# Designing a minibinder against a DUF3859 domain-containing protein

The target is a DUF3859 domain-containing protein: MAKRSPVVEMTSYGIYKEWDSKSKHLPKIQEFTTKVPADEEIEFGFIVNIKKAKGEVIEFCIAHPGVKGKKGQTLEPFCGDLHVGSNDWDFYLGDTIQLLDPVDGFESNIGKWRMTITLNDKVIAEKTFDVYARDEGEFWKKRGF

The starting minibinder: MTREEALAKAQELLPDFEFKFVRFLRKDPPQGASFIAKPKDSDQLFEIGIRFDGRLHGVAPLG

Predicted complex (target, then binder):
């Protein structure tokens, strides 16, 4: 009999509404996009559905462009693991734009953010987001426009 | 960060949930923790991940 093979689908990606503290549901998609403005408390990421993997362990990783912590230190990529809770399993992976470096505002958040999910040493979901300066005038100034 | 500090962080972010600590999320030092979470007005359980320097990072319904 053939070995069970998980089925993976990314059902949404982009900017999400803040997850309500009284929520019984996953975060709600607000906008499908890979272009994310560096604005206070913007939540972005993706939702995947994974079938036929109950009891497996997934690893997730959020590789940011060099986000600074409150002491000016560059933070490590955020990685962890979770158990798959059912054979028809939804999972939101995301992050929030944060003002951790008050001198530069959101500057250290600007750049590419790579979010991945790995199962059995294989990347099963991946999305890269471009976080950019909301004020396009400031963005163009840095690029000489 | 201790288990108790991680639980306090989760409670602060999601005051309408009850939490059971599961594990620190791996990295040295730990960057977050995972929990089993139950809304106080529902039997729906979630497994959630919380980044200590941020907000909620992962949410999955259980059952």
């Amino acid at each position: 009999m053939a070995k069970r093979s998980p089925v993976v689908e990314m059902t949404s990606y982009g900017i999400y509404k803040e997850w309500d503290s009284k929520s019984k549901h996953l975060p709600k998609i607000q906008e499908f996009t890979t272009k994310v403005p560096a604005d206070e408390e913007i939540e972005f990421g993706f939702i995947v559905n994974i079938k036929k993997a109950k009891g497996e362990v997934i690893e997730f990783c959020i590789a940011h462009p060099g986000v600074k912590g409150k002491k000016g230190q560059t933070l490590e990529p955020f990685c962890g693991d979770l158990h798959v809770g059912s054979n028809d399993w939804d999972f939101y992976l995301g992050d929030t734009i944060q003002l951790l470096d008050p001198v530069d505002g959101f500057e250290s958040n600007i750049g590419k953010w790579r979010m991945t999910i790995t199962l059995n040493d294989k990347v099963i979901a991946e999305k890269t987001f471009d976080v950019y300066a909301r004020d396009e005038g400031e963005f163009w100034k840095k690029r000489g426009f | 960060m201790t288990r108790e500090e991680a639980l306090a962080k989760a409670q602060e972010l999601l005051p309408d949930f009850e939490f059971k600590f599961v594990r620190f999320l791996r990295k040295d030092p730990p960057q977050g923790a995972s929990f089993i979470a139950k809304p106080k007005d529902s039997d729906q359980l979630f497994e959630i991940g919380i980044r200590f320097d941020g907000r909620l990072h992962g949410v999955a319904p259980l059952g």

All structures and binding effects described here are predicted by computer, and none has been measured in a laboratory.

## The binder's fourth strand and nearby loops

Q: The starting binder has no reliable pose, so no contacts can be assigned. What does G54Y/R55E/H57T do on its fourth strand?

A: The candidate scores below the start, which remains the working design. It also lacks a reliable pose, leaving the drop unexplained.

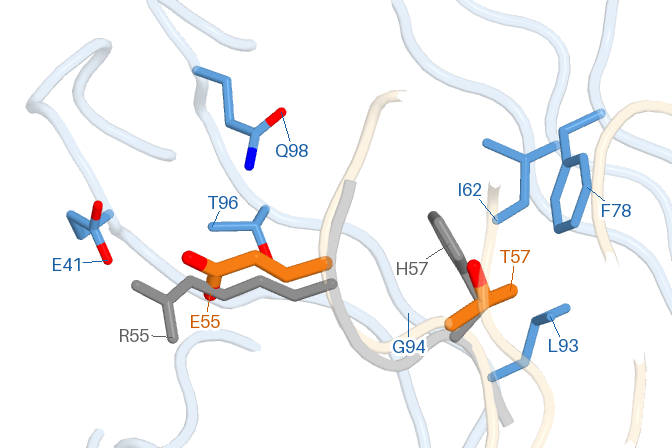
H57T and R55E near target E41, F78 and G94, with old side chains gray, new ones orange and target residues blue. Here and below, any dashes link polar atoms that lie close in one sampled model; the text follows the consensus of the predictions, so the two can differ.

Q: What about D53I/L56Q, at loop and strand positions that likewise have no assigned partners?

A: It scores about level with the start and is set aside. The binder's placement is still uncertain.

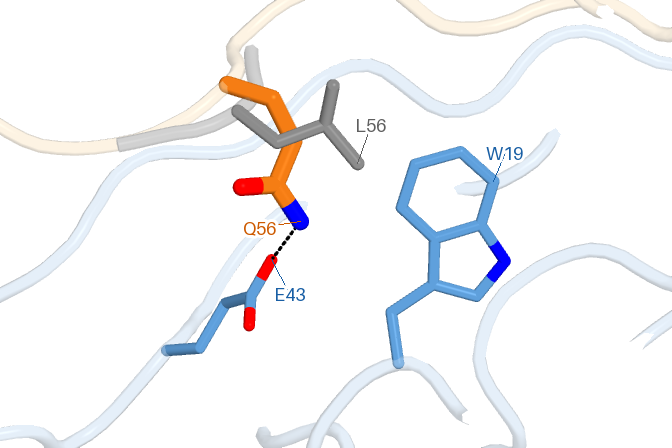
L56Q with target W19 and E43.

Q: Still without known contacts, how does the binder respond to R26Q/V59I, in a loop and the fourth strand?

A: This candidate scores far above the start and becomes the working design. A credible pose appears. Q26 rests on target F78 and C79, hydrogen bonding to the C79 backbone. I59 nestles against target W19, L26, P27 and Y92 and pairs its backbone with Y92. Isoleucine's extra carbon plausibly suits this hydrophobic cluster, though either substitution could be responsible.

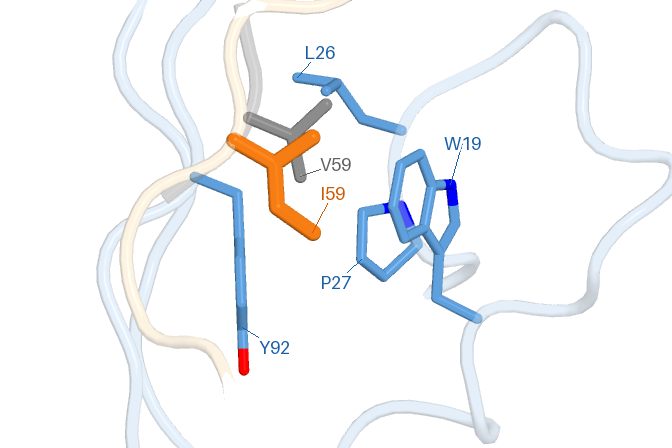
V59I among target W19, L26, P27 and Y92.

Q: Binder R55 forms salt bridges with target E18, E41 and E43 and touches T96. H57 contacts target F60 and F78 and pairs with the G94 backbone. What comes of R55K/H57Q?

A: It scores above the working design and replaces it, with a shifted pose. K55 retains target E41 and T96. Q57 keeps F78 and G94 and adds a hydrogen bond to target D95. That bond may help, but the paired substitutions and the shift blur the credit.

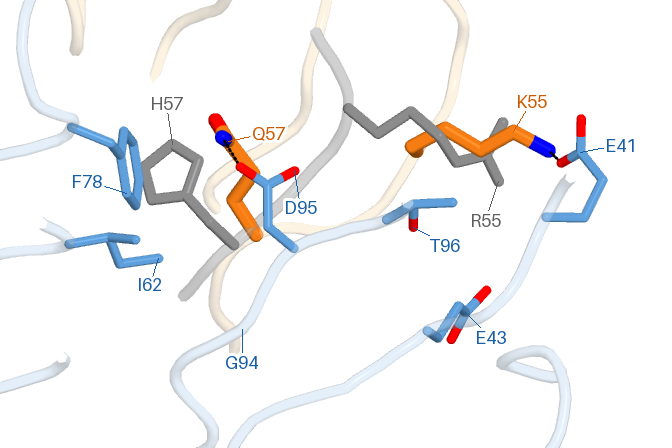
H57Q and R55K with target E41, E43, F78, G94 and D95.

## The third strand and its neighbours

Q: Binder F46 lies against target K24, E47 grazes D81 and L82, and Q57 hydrogen bonds to D95. How does F46D/E47F/Q57R compare?

A: The candidate scores below the working design. F47 reaches target F60, L82 and F91, and R57 makes a salt bridge with D95, but D46 has no lasting contact. Losing the ring at 46, along with hydrogen bonds to the target backbone elsewhere, may outweigh the gains.

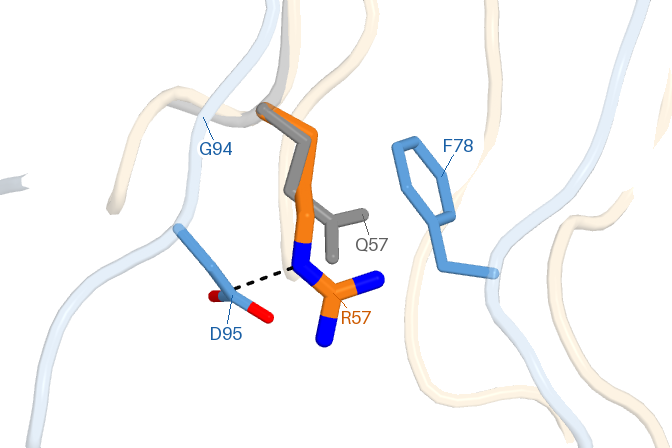
Q57R beside target F78, G94 and D95.

Q: Binder F46 touches target K24, while G49 and D53 have no stable partners. What happens with F46Y/G49I/D53E?

A: Scoring above the working design, this candidate takes over, and the pose moves again. Y46 meets target W19 and hydrogen bonds to the S21 backbone. I49 covers target F60, F78, L82 and F91, a hydrophobic patch that glycine has no side chain to fill. E53 reaches target L75 and hydrogen bonds to Q73 and the K70 backbone. Any of these could contribute.

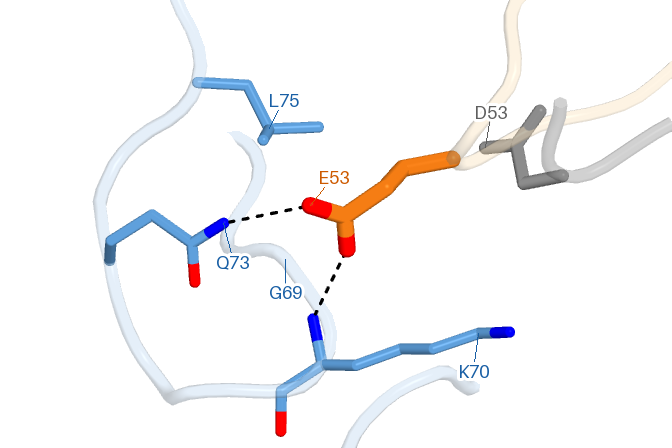
D53E near target K70, Q73 and L75, with the old binder laid onto the new pose.

Q: Binder E53 now touches target K70, Q73 and L75, and Q57 hydrogen bonds to D95. What is the effect of E53D/Q57K?

A: It scores below the working design. The shorter D53 only brushes target L75, while K57 forms a salt bridge with D95. Both candidates with a positive charge at 57 have fallen back, hinting that neutral glutamine fits better, though neither isolates that change.

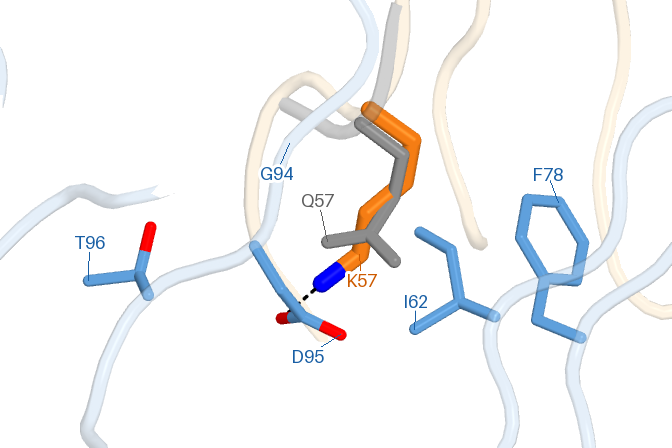
Q57K with target F78, G94 and D95.

## Contacts around target W19, D81 and D95

Q: Binder I59 sits among target W19, L26, P27 and Y92. What does I59Q do alone?

A: The candidate scores below the working design. Q59 keeps its backbone pairing and touches target W19 and P27, but no longer packs against L26 or Y92. Binder R23 also loses its salt bridge to target D81. A polar amide is probably a poor match for the hydrophobic cluster.

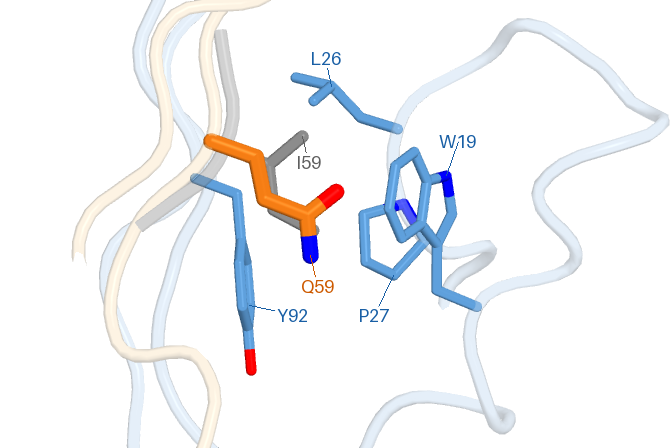
Q59 in place of I59, with target W19, L26, P27 and Y92.

Q: Binder L14 touches target W19, and R23 makes a salt bridge and a hydrogen bond with target D81. How does L14I/R23L fare?

A: It scores about the same, so the working design stays. I14 still meets target W19, while L23 makes no persistent contact. The D81 salt bridge therefore looks dispensable.

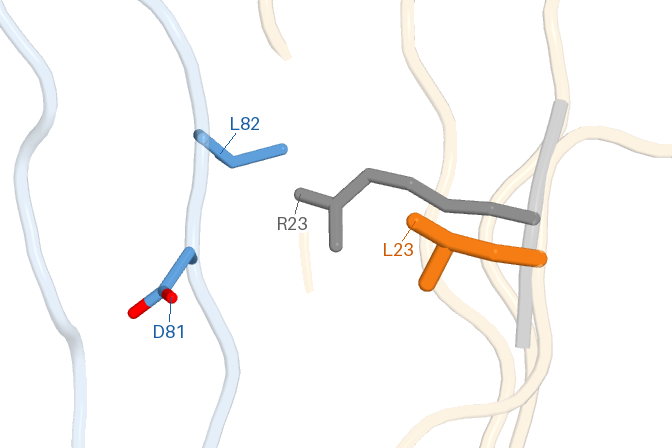
R23L near target D81 and L82.

Q: Binder Y46 contacts target W19 and S21, I59 fills the hydrophobic cluster, and P61 touches target L26 and D90. What follows from Y46L/I59R/P61I?

A: This one scores far below the working design. L46 keeps target W19 but cannot make tyrosine's hydrogen bond. R59 gains a salt bridge to target E43 while losing L26 and P27, and I61 touches H25 and L26. Putting a charge in the cluster is a plausible cost, though the other substitutions may add to it.

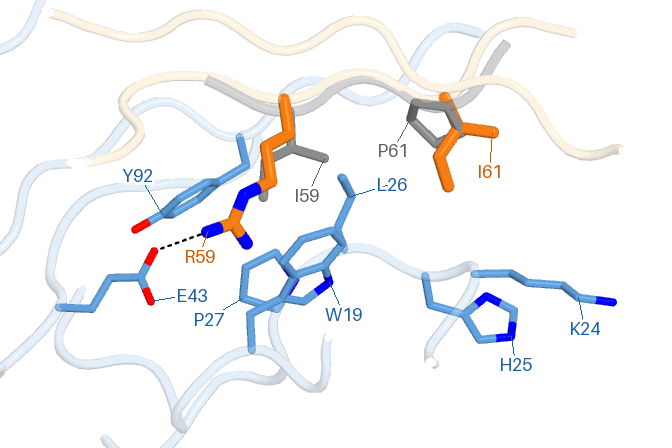
I59R and P61I with target W19, H25, L26, P27, E43 and Y92.

Q: Binder F17 and L56 both lean on target W19, with F17 also touching S21, while G54 skims Q98. Where does F17Q/G54H/L56D land?

A: It scores far below the working design, and no dependable pose remains. Making the tryptophan's hydrophobic partners polar or charged could explain this, as could crowding from the histidine.

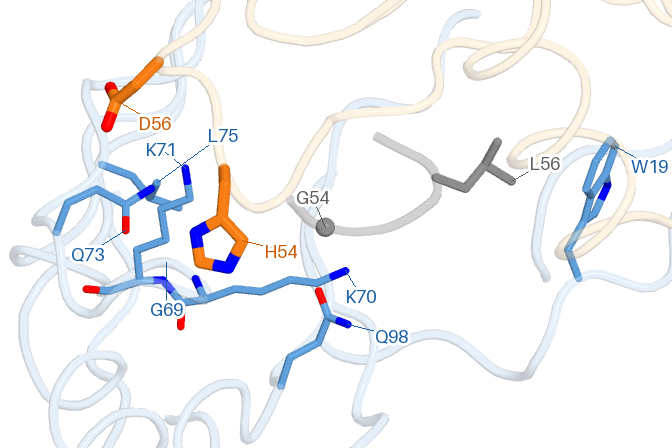
L56D and G54H near target W19, K70 and Q98, with the candidate laid onto the earlier design's pose.

Q: Binder R51 lies against target F78 and forms a salt bridge with D95. What does R51V do?

A: The candidate scores far below the working design. V51 still touches target F78, but the salt bridge is gone. This comparison cannot separate the lost charge from the change to a short, branched, nonpolar side chain.

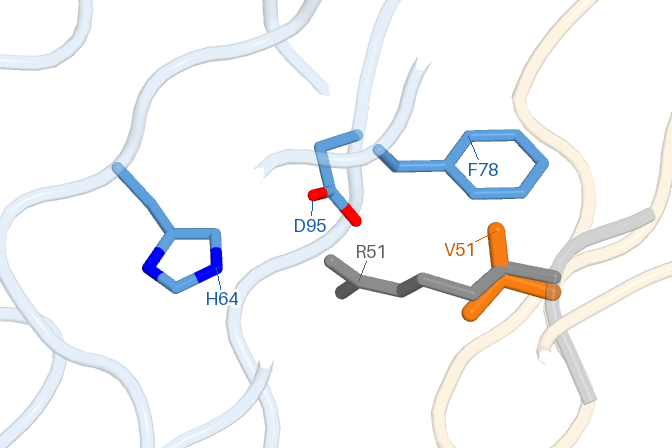
R51V with target H64, F78 and D95.

## The target's F78 and C79 edge and the surrounding surface

Q: Binder G32 is barely in contact with target F78, and E53 reaches K70, Q73 and L75. What about G32Q/E53N?

A: It scores roughly even with the working design and is not kept. Q32 hydrogen bonds to the target C79 backbone as binder Q26 loses that bond, and N53 only skirts target T96 and Q98. Either E53's contacts matter little or gains elsewhere offset them.

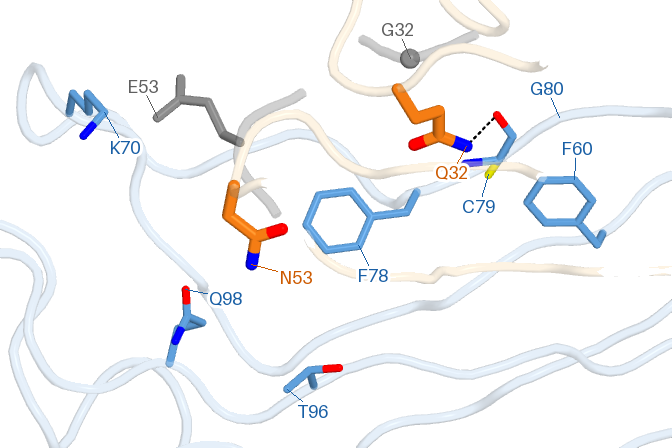
E53N and G32Q with target K70, F78, C79, T96 and Q98.

Q: Binder Q26 hydrogen bonds to the backbone of target P77 and C79, I59 occupies the W19 cluster, and P61 meets target L26 and D90. How does Q26I/I59W/P61V do?

A: The candidate scores below the working design. I26 keeps target F78 without the hydrogen bonds, W59 trades P27 for H25, and V61 hardly reaches W89 and D90. The missing bonds may be costly, or tryptophan may be too bulky.

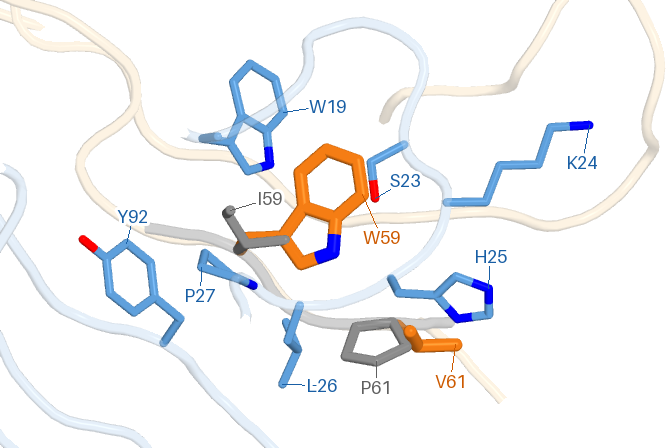
I59W and P61V with target W19, H25, L26, P27 and Y92.

Q: Binder Q26 holds target P77, F78 and C79, D41 grazes K22, and E53 contacts the K70 loop. What results from Q26M/D41S/E53F?

A: It scores on a par with the working design, which stays. M26 lies on target F78 and C79 and bonds to C79 backbone to backbone. S41 remains peripheral, and F53 rests on target K70. Methionine, long and unbranched at its base, seems able to stand in for glutamine.

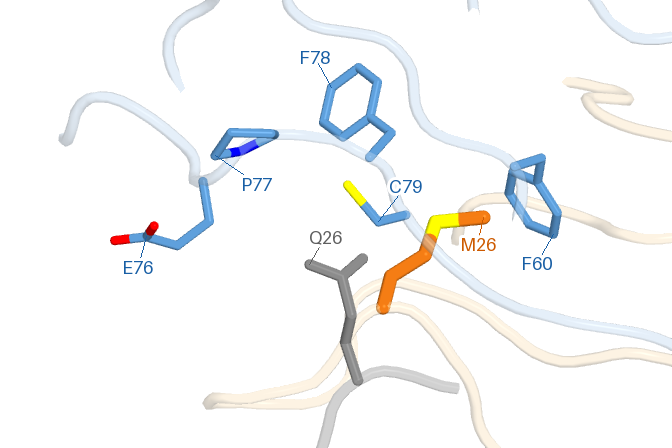
Q26M with target P77, F78 and C79.

Q: What does R51Q do to the binder position that contacts target F78 and D95?

A: It scores about the same as the working design and is not carried forward. Like valine, glutamine keeps target F78 and loses the salt bridge, so that loss alone cannot explain valine's large drop. Length or polarity probably matters more than charge.

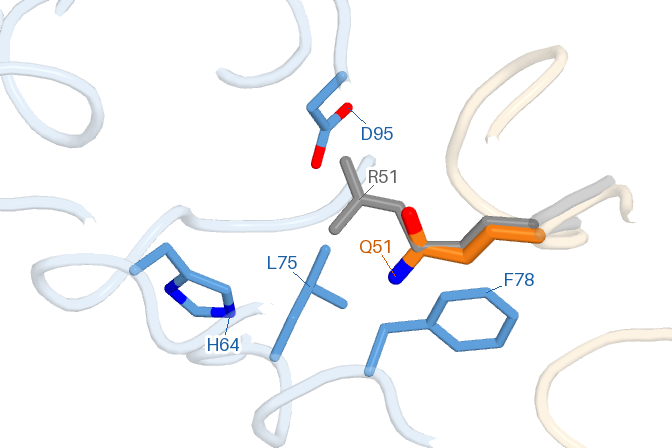
R51Q with target H64, L75, F78 and D95.

Q: Binder Q26 hydrogen bonds to target P77 and C79, and Q57 to D95. How does Q26E/Q57H compare?

A: This candidate scores below the working design. E26 leaves its old partners and sits near target D81, where like charges should repel. H57 keeps target F78 and G94 but touches D95 without a hydrogen bond, and binder R51 loses its salt bridge. Either substitution could be the cause.

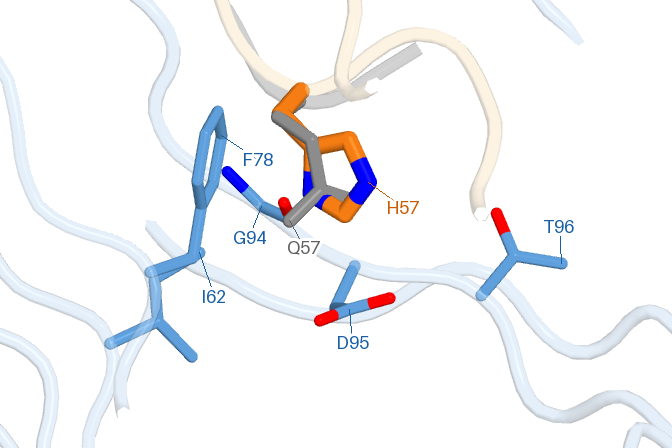
Q57H with target F78, G94 and D95.

## The binder's first and third strands

Q: Binder F19, on the first strand, has no regular contact with the target. What does F19I do?

A: It scores above the working design and succeeds it. I19 has no steady target partner either, so contacts do not explain the gain. Isoleucine's preference for strands might help the binder's own fold.

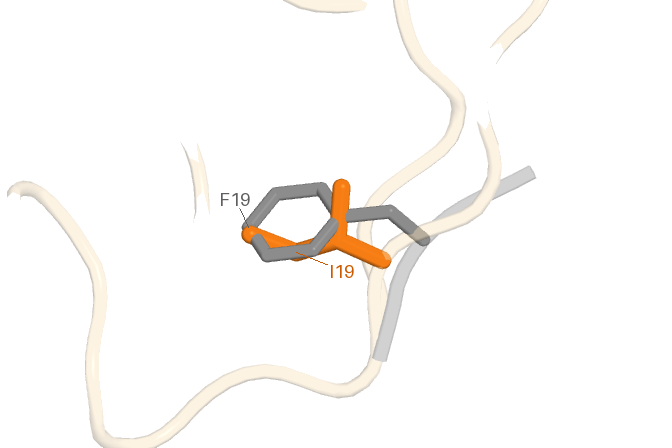
F19I, with no target residue close enough to be drawn.

Q: Binder Q26 still holds target P77, F78 and C79, while Y46 touches W19 and now hydrogen bonds to the S23 backbone. What does Q26T/Y46F do?

A: The candidate scores below the working design. T26 only just reaches target C79 and G80, and F46 contacts W19 and K24 but has no hydroxyl to bond with. Both positions lose hydrogen bonds to the target backbone, a likely cost even though binder Q31 picks up others.

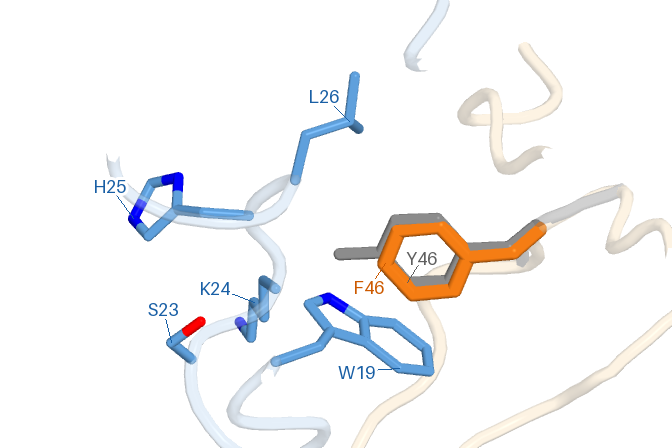
Y46F with target W19, S23 and K24.

## What this target wants

The best design carries F19I/R26Q/F46Y/G49I/D53E/R55K/H57Q/V59I and scores far above the start, with a confidently predicted interface: MTREEALAKAQELLPDFEIKFVRFLQKDPPQGASFIAKPKDSDQLYEIIIRFEGKLQGIAPLG

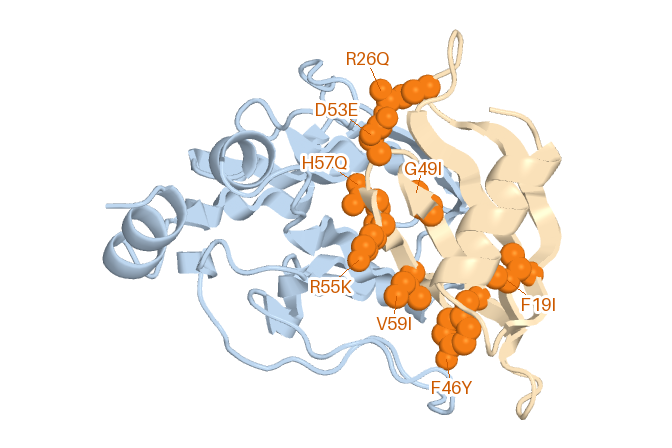
The final complex, with the target pale blue, the binder pale orange and side chains that differ from the start as orange spheres.

The predictions favor a binder whose fourth strand pairs with the backbone of target Y92 and G94, flanked by hydrophobic contacts. Around target W19, they favor binder F17, L56, a medium-sized hydrophobic I59, and Y46 with its hydrogen-bonding hydroxyl. Binder I49 covers the other patch, at target F60, F78 and L82.

Near target F78, long side chains fare best: glutamine or methionine at binder 26, arginine or glutamine at 51, and neutral glutamine at 57. Binder K55 complements target E41, and isoleucine is preferred over phenylalanine at binder 19. Positions 23 and 53 appear more tolerant. Many of these preferences come from combined substitutions and remain tentative.

The predictions argue against polar or charged replacements at binder 17, 56 and 59, side chains branched at the base at 26 or 51, and a negative charge near target D81. Extra salt bridges are no sure route to stronger predicted binding: the candidates that add one at 57 or 59 all score below the working design of their time.